User: The target is the AMP-binding enzyme C-terminal domain-containing protein from Mycolicibacterium hodleri.

Target sequence: MSPAEVENALLTCDGVAEVAVVGVPDPKTGERSIAFVTASGPTAPTLADITSHLAGIGMAKPKWPEELRVVDAFPRTASGKVQKYQLRDTLQSRD

Starting nanobody, numbered sequentially: QVQLVESGGGSVQPGESLRLSCQASGRISSILVMAWYRQAPGKQRELVARIVIYGSTRYGDSAWGRFTISRDNTRNTVYLQMTSLNVEDTAVYYCNGIIRGSDDGYYGQNYWGRGTQVTVSS

A model of the two together, with the target as the first chain:
């Protein structure tokens, strides 16, 4: 799976400011993907909003994120780099 | 760190054609959106054409199927081919880009060119 391809596509979606696509292990398919976004305006995007956007640009359904997580800010290092592992860690509960 | 530079503007007569170019330069990872806007004196800036990564184009009402946007990814350049120009097409044409920098960012940043004048007059 190419996170950058999906990230770049979602960055063109209305209401989306930042995007990080994270893959997690999935017993059935090997991997599933989750999109973390920050909102660019007062209304947060929904999963339906982003999948409609991906459909509109012709992206094949197997590439679509299975979940959307809207967050206030991405975790970053002191130098400003996004720490994807911390986003991934927020998914660790009983899943 | 990213600059957009328009070229190809000028004066033409009604019915003639003109091709605008916009080249993006700098620290670029991905060009997400490139667009042309225009602003005539006393009017609001309006979308003329837009091309999105992986795909689709959109045109503003003013283009009326007369204009074509295209991109050359090897040169980070977008073009606007304008045909059947009329006096109402007289405006400053601006290149706009939403560009993901090469600094490991997870966002696109908005950039504007300085504009190029197109004048259609008899």
């Amino acid at each position: 799976m190419s996170p950058a391809e999906v990230e770049n596509a979602l960055l063109t979606c209305d209401g989306v400011a930042e995007v990080a696509v994270v893959g997690v292990p999935d017993p059935k398919t090997g991997e599933r993907s989750i999109a973390f976004v920050t909102a660019s305006g007062p209304t947060a995007p929904t999963l339906a909003d982003i999948t409609s956007h991906l459909a509109g640009i012709g992206m094949a359904k197997p590439k679509w994120p299975e979940e959307l997580r809207v967050v206030d800010a991405f975790p970053r290092t002191a130098s400003g780099k996004v720490q994807k592992y911390q986003l991934r860690d927020t998914l660790q509960s009983r899943d | 760190q990213v600059q957009l530079v328009e070229s190809g503007g000028g004066s033409v007569q009604p019915g003639e054609s003109l091709r605008l170019s916009c080249q993006a330069s700098g620290r670029i990872s991905s060009i997400l959106v490139m667009a042309w806007y225009r602003q005539a004196p006393g009017k609001q800036r309006e979308l003329v054409a837009r091309i999105v990564i992986y795909g689709s184009t959109r045109y503003g009402d003013s283009a009326w199927g007369r204009f074509t946007i295209s991109r050359d990814n090897t040169r980070n350049t977008v073009y606007l081919q304008m045909t059947s120009l009329n006096v109402e097409d007289t405006a400053v044409y601006y290149c706009n880009g939403i560009i993901r920098g090469s600094d490991d960012g997870y966002y696109g940043q908005n950039y504007w060119g300085r504009g190029t004048q197109v004048t259609v007059s008899s």

Every structure and effect on binding discussed here comes from computation, not experiment.

Do the binder replacements L32Y, Y54F and G108R strengthen or weaken the complex?

Advisor: They are predicted to weaken it greatly. Binder L32 lies against N8 and L11 on a target helix, Y54 meets target E5 and A9, and G108 grazes L11. The variant has no reliable placement. Larger side chains at 32 and 108 may crowd the helix, but neither is tested alone here.

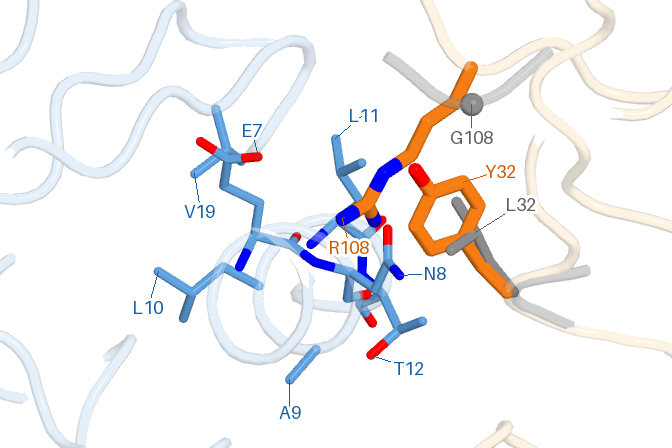
G108R and L32Y overlaid on the earlier pose, with old side chains gray, new ones orange and target residues, including N8 and L11, blue. These views use one predicted model apiece and draw its polar contacts as dashes; some don't hold up in repeat predictions, and the text doesn't count them.

User: How does a variant with S30N, V52L and I98K compare with the start?

Advisor: It probably outperforms it and becomes the best design so far. In CDR3, K98 donates a hydrogen bond to the target's L11 backbone, which isoleucine's side chain cannot do. L52 keeps the contact with target T12, while N30 loses serine's bond to N8. Binder R58 also gains a salt bridge with target D14. The credit cannot be divided among the three.

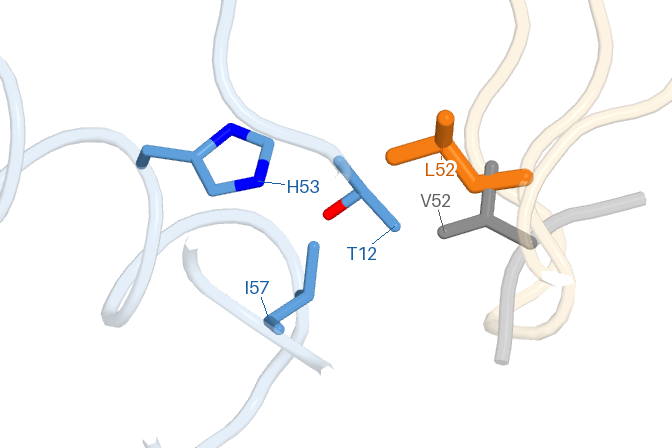
V52L beside target T12, H53 and I57.

User: Are V33I and D104E likely to hurt the interaction?

Advisor: No, they should help, and both carry forward. Binder I33 still touches target T12. E104 adds a salt bridge with K81 on a target loop, plausibly through its longer reach. Binder N30 and I53 also engage target N8, although the R58 bridge disappears.

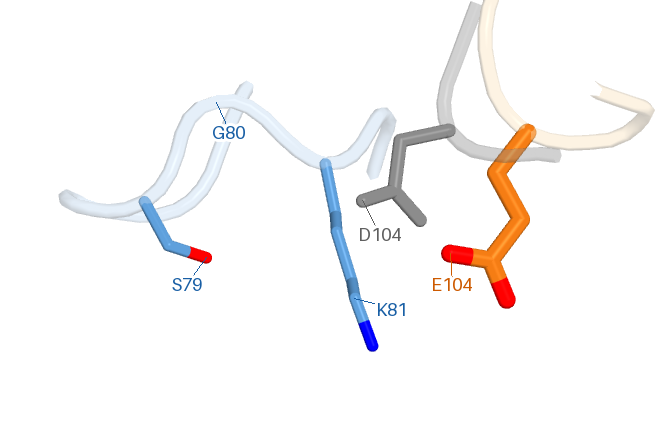
D104E near target S79, G80 and K81.

User: With I53L, Y106R and Y107F, is binding tightened or loosened?

Advisor: Greatly loosened, by the look of the prediction, which finds no dependable pose. Binder Y106 normally covers target E7, V19, A20, V82 and K84, and pairs backbone to backbone with V19. Arginine may suit that partly hydrophobic patch poorly. However, I53, beside target N8, and the peripheral Y107 change too.

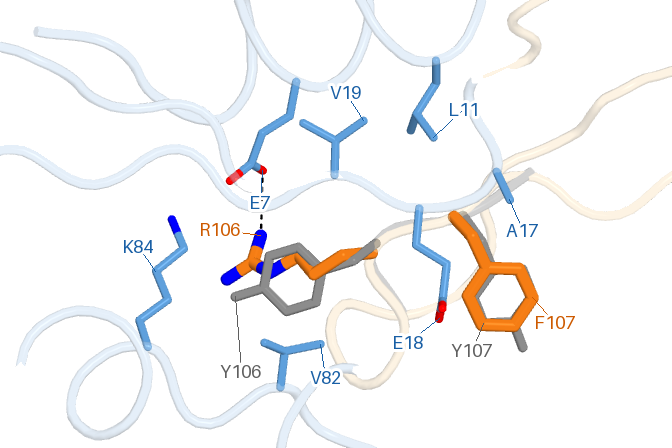
Y106R and Y107F near target E7, V19, V82 and K84.

User: Is complex formation favoured or disfavoured by R58K?

Advisor: Disfavoured, in the model. Neither side chain holds a steady target contact here, so the effect seems indirect. Nearby in CDR2, I53, Y54 and S56 lose touch with target N8, E5 and I57 respectively, while Y54 picks up I57. R58 stays.

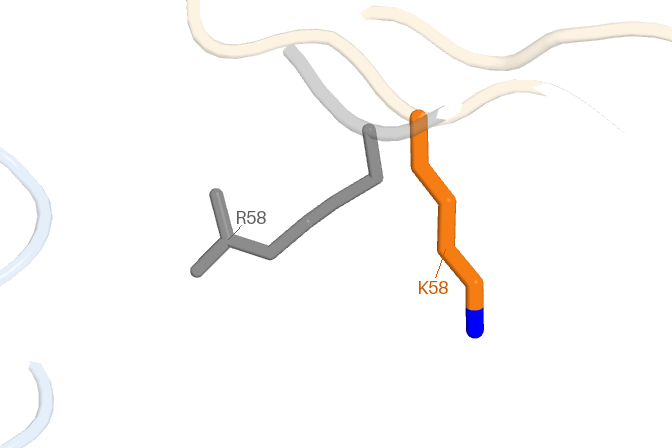
R58K, with no target residue close enough to draw.

User: Do L32Y, L52W and G108H strengthen or weaken the complex?

Advisor: The prediction is a much weaker complex, with no settled arrangement. All three put rings near target L11 or T12, where the binder has two leucines and a glycine. Crowding is a reasonable guess.

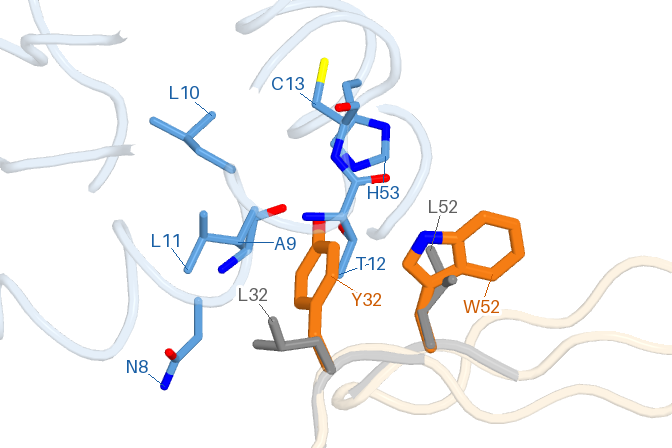
L32Y and L52W overlaid on the earlier pose near target N8, L11, T12 and H53.

User: How does L32F alone compare with the best design so far?

Advisor: It probably underperforms it by a wide margin. The leucine's fit against target N8 and L11 gives way to an uncertain pose. Phenylalanine is also hydrophobic, so shape seems to matter, and a ring at 32 could be enough to explain both L32Y variants.

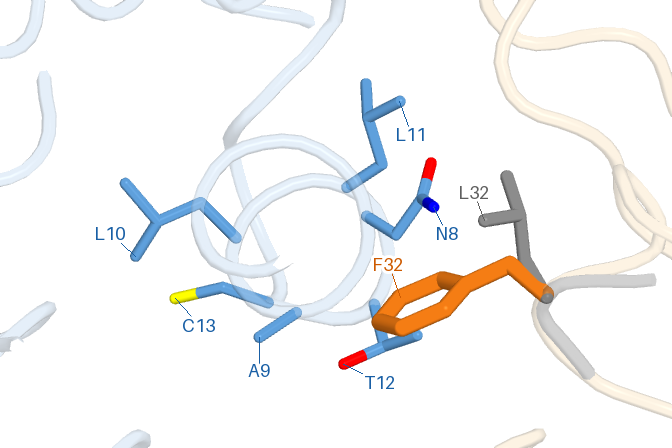
L32F overlaid on the earlier pose near target N8, L11 and T12.

User: Is E104Y likely to hurt the interaction?

Advisor: Yes, it is predicted to hurt. Tyrosine still rests against target K81 but, being uncharged, loses the salt bridge. This suggests that the charge contributes beyond simple contact, and E104 stays.

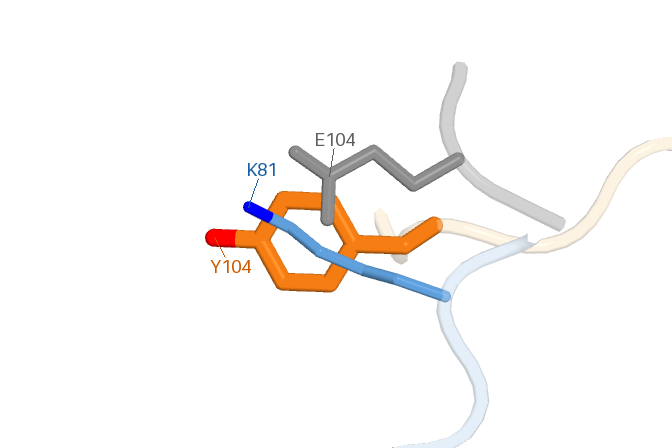
E104Y beside target K81.

User: With Y54L, is binding tightened or loosened?

Advisor: Tightened, according to the model, making this the best design so far. Binder Y54 touches target E5 and A9 and hydrogen-bonds to the E5 backbone. Leucine instead settles against target I57 and M59, nonpolar partners that suit it. That apparently outweighs both the lost bond and E104's lost packing against target K81.

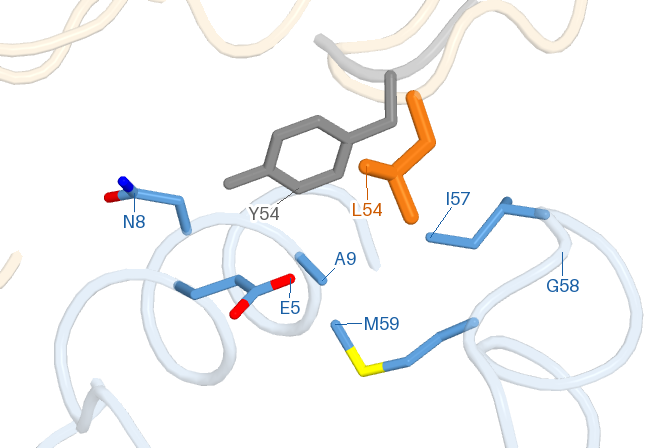
Y54L among target E5, A9, I57 and M59.

User: Is complex formation favoured or disfavoured by R100L and Y107L?

Advisor: Strongly disfavoured, with no credible docking predicted. Binder R100 forms a salt bridge with target E7 and a hydrogen bond to N8, and leucine can make neither. Y107 only brushes target L11, A17 and E18, so R100L is the likelier cause.

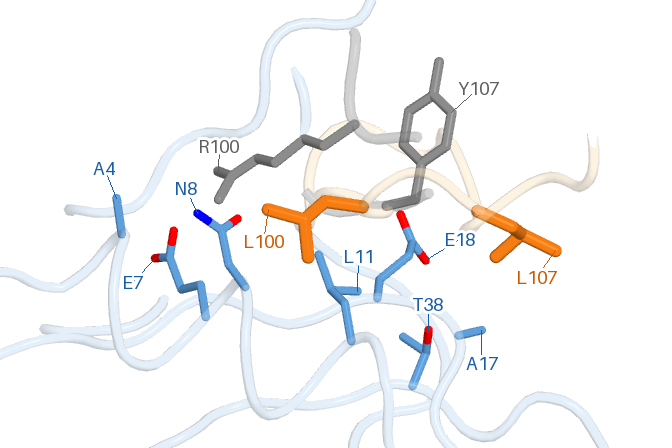
Y107L and R100L overlaid on the earlier pose near target E7, N8, L11 and E18.

User: Do I33S, Y106R and Y107L strengthen or weaken the complex?

Advisor: They are expected to weaken it sharply, leaving the pose unresolved. Serine offers target T12 less nonpolar surface, and Y106R removes a ring whose contacts now include target F74. Both Y106R variants fare badly, but both also alter binder position 107.

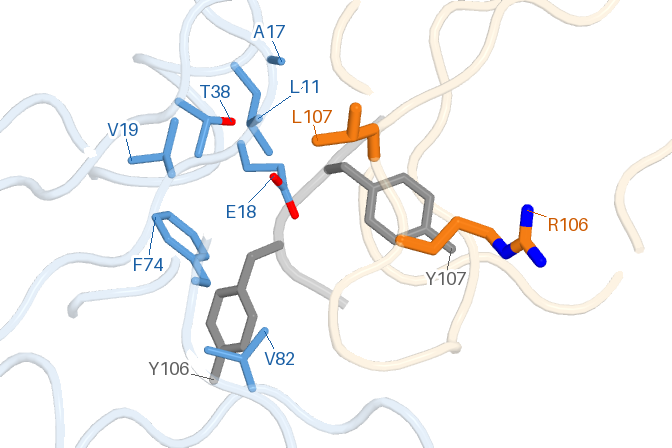
Y106R and Y107L overlaid on the earlier pose near target V19, F74 and V82.

User: How do L32S, Y107K and G108T compare with the best design so far?

Advisor: The variant probably falls far short, and its placement is unreliable. Serine may be too small and polar to cover target L11 as leucine does. The other replacements add charge and bulk near target L11 and A17, so the cause remains open.

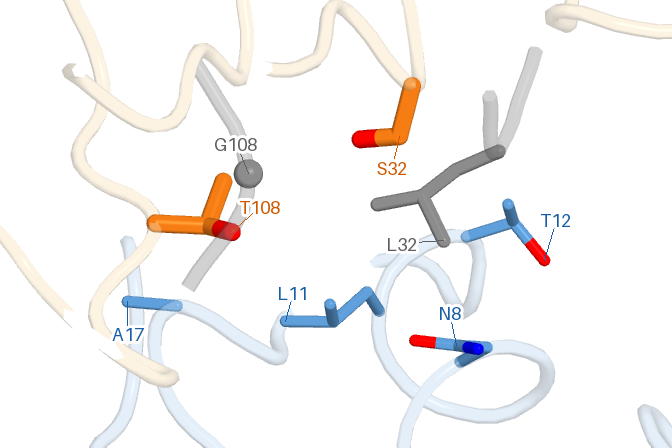
L32S and G108T near target N8, L11, T12 and A17.

User: Are L52Q and K98I likely to hurt the interaction?

Advisor: Yes, badly, in a prediction that yields no clear binding mode. Glutamine puts a polar amide where leucine meets target T12, and isoleucine gives up the hydrogen bond to the target's L11 backbone. The starting binder docks with I98, which casts suspicion on Q52 without isolating it.

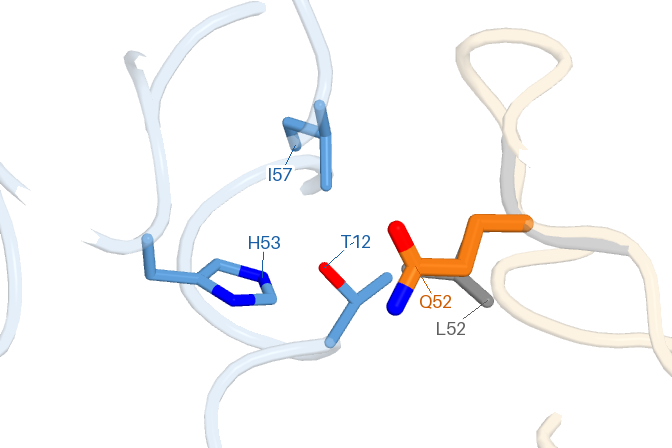
L52Q overlaid on the earlier pose near target T12, H53 and I57.

User: With I33V and S56A, is binding tightened or loosened?

Advisor: Much loosened, as modelled. Binder V33 still reaches target T12, but A56 lacks serine's contact with target I57. Each replacement trims just one heavy atom, and the contacts hardly explain so large a drop.

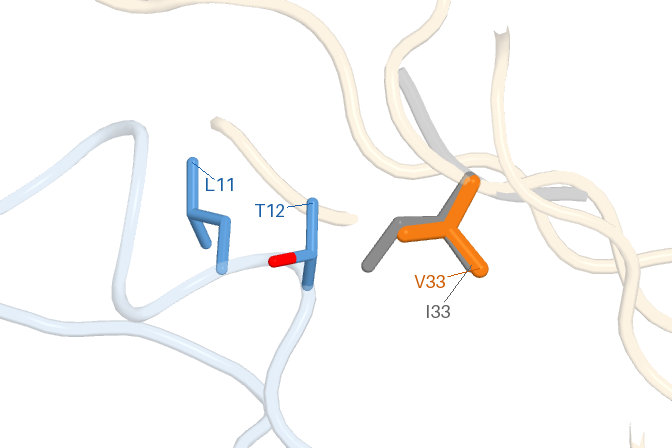
I33V near target L11 and T12, with the old binder overlaid on the new pose.

User: Is complex formation favoured or disfavoured by L52F and G108D?

Advisor: Heavily disfavoured in the prediction, with no trustworthy pose. Phenylalanine may be too bulky beside target T12, while aspartate brings a charge close to the target's nonpolar L11 and A17. Either could be responsible.

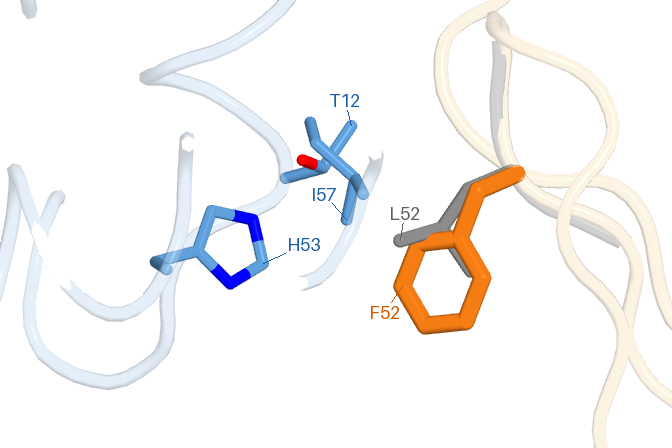
L52F overlaid on the earlier pose near target T12, H53 and I57.

User: Does R100H strengthen or weaken the complex?

Advisor: It is predicted to weaken it severely, and the binder no longer docks convincingly. Histidine is shorter and mostly neutral, so it probably cannot reproduce arginine's bonds to target E7 and N8. This single replacement supports the suspicion about R100L.

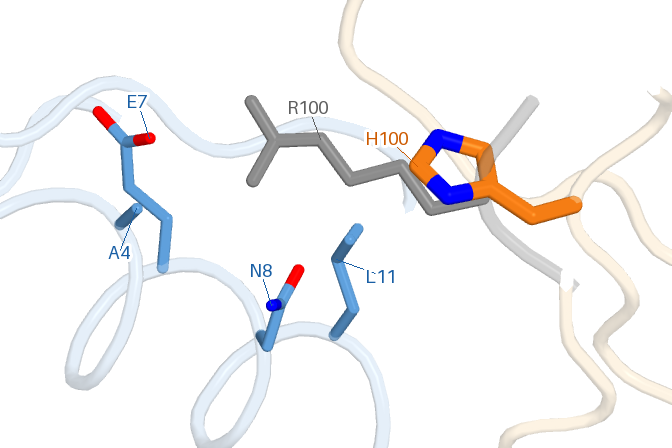
R100H near target A4, E7, N8 and L11.

User: How do L52S and S56W compare with the best design so far?

Advisor: They probably do far worse, giving no well-defined complex. Serine removes nonpolar bulk beside target T12, and tryptophan may be too large where binder S56 meets target I57. Their effects cannot be separated.

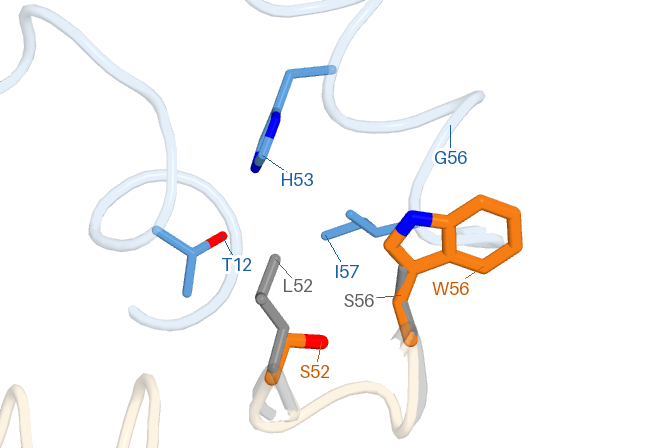
S56W and L52S overlaid on the earlier pose near target T12, H53, G56 and I57.

User: Which design is best overall, and what does this target want from a binder?

Advisor: The best carries S30N, V33I, V52L, Y54L, I98K and D104E. It is predicted to bind far better than the start, with a confidently modelled interface.

Final sequence: QVQLVESGGGSVQPGESLRLSCQASGRISNILIMAWYRQAPGKQRELVARILILGSTRYGDSAWGRFTISRDNTRNTVYLQMTSLNVEDTAVYYCNGKIRGSDEGYYGQNYWGRGTQVTVSS

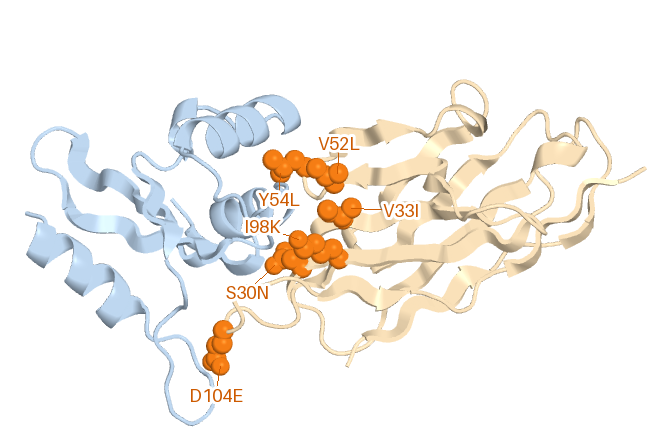
The final complex, with the target pale blue, the binder pale orange and side chains that differ from the start as orange spheres.

The predictions favour a close fit along the target helix bearing E7, N8, L11 and T12. Single replacements give the clearest support for arginine at binder position 100, bonding to target E7 and N8, and for leucines at 32, against N8 and L11, and at 54, against I57 and M59. They also favour keeping R58, and glutamate over tyrosine at 104 near target K81, although E104 is not among the final design's main contacts.

Evidence from combined replacements is less certain. It favours aliphatic side chains at binder 33 and 52 against target T12, lysine at 98 for the L11 backbone, serine at 56 beside I57, and tyrosine at 106 across the patch around V19. Binder N30 and I53 complete the contacts with target N8.

The predictions argue against an aromatic ring at binder 32 and against losing R100. More tentatively, they discourage aromatic or polar residues at 52, arginine at 106, and replacing Y107 or G108.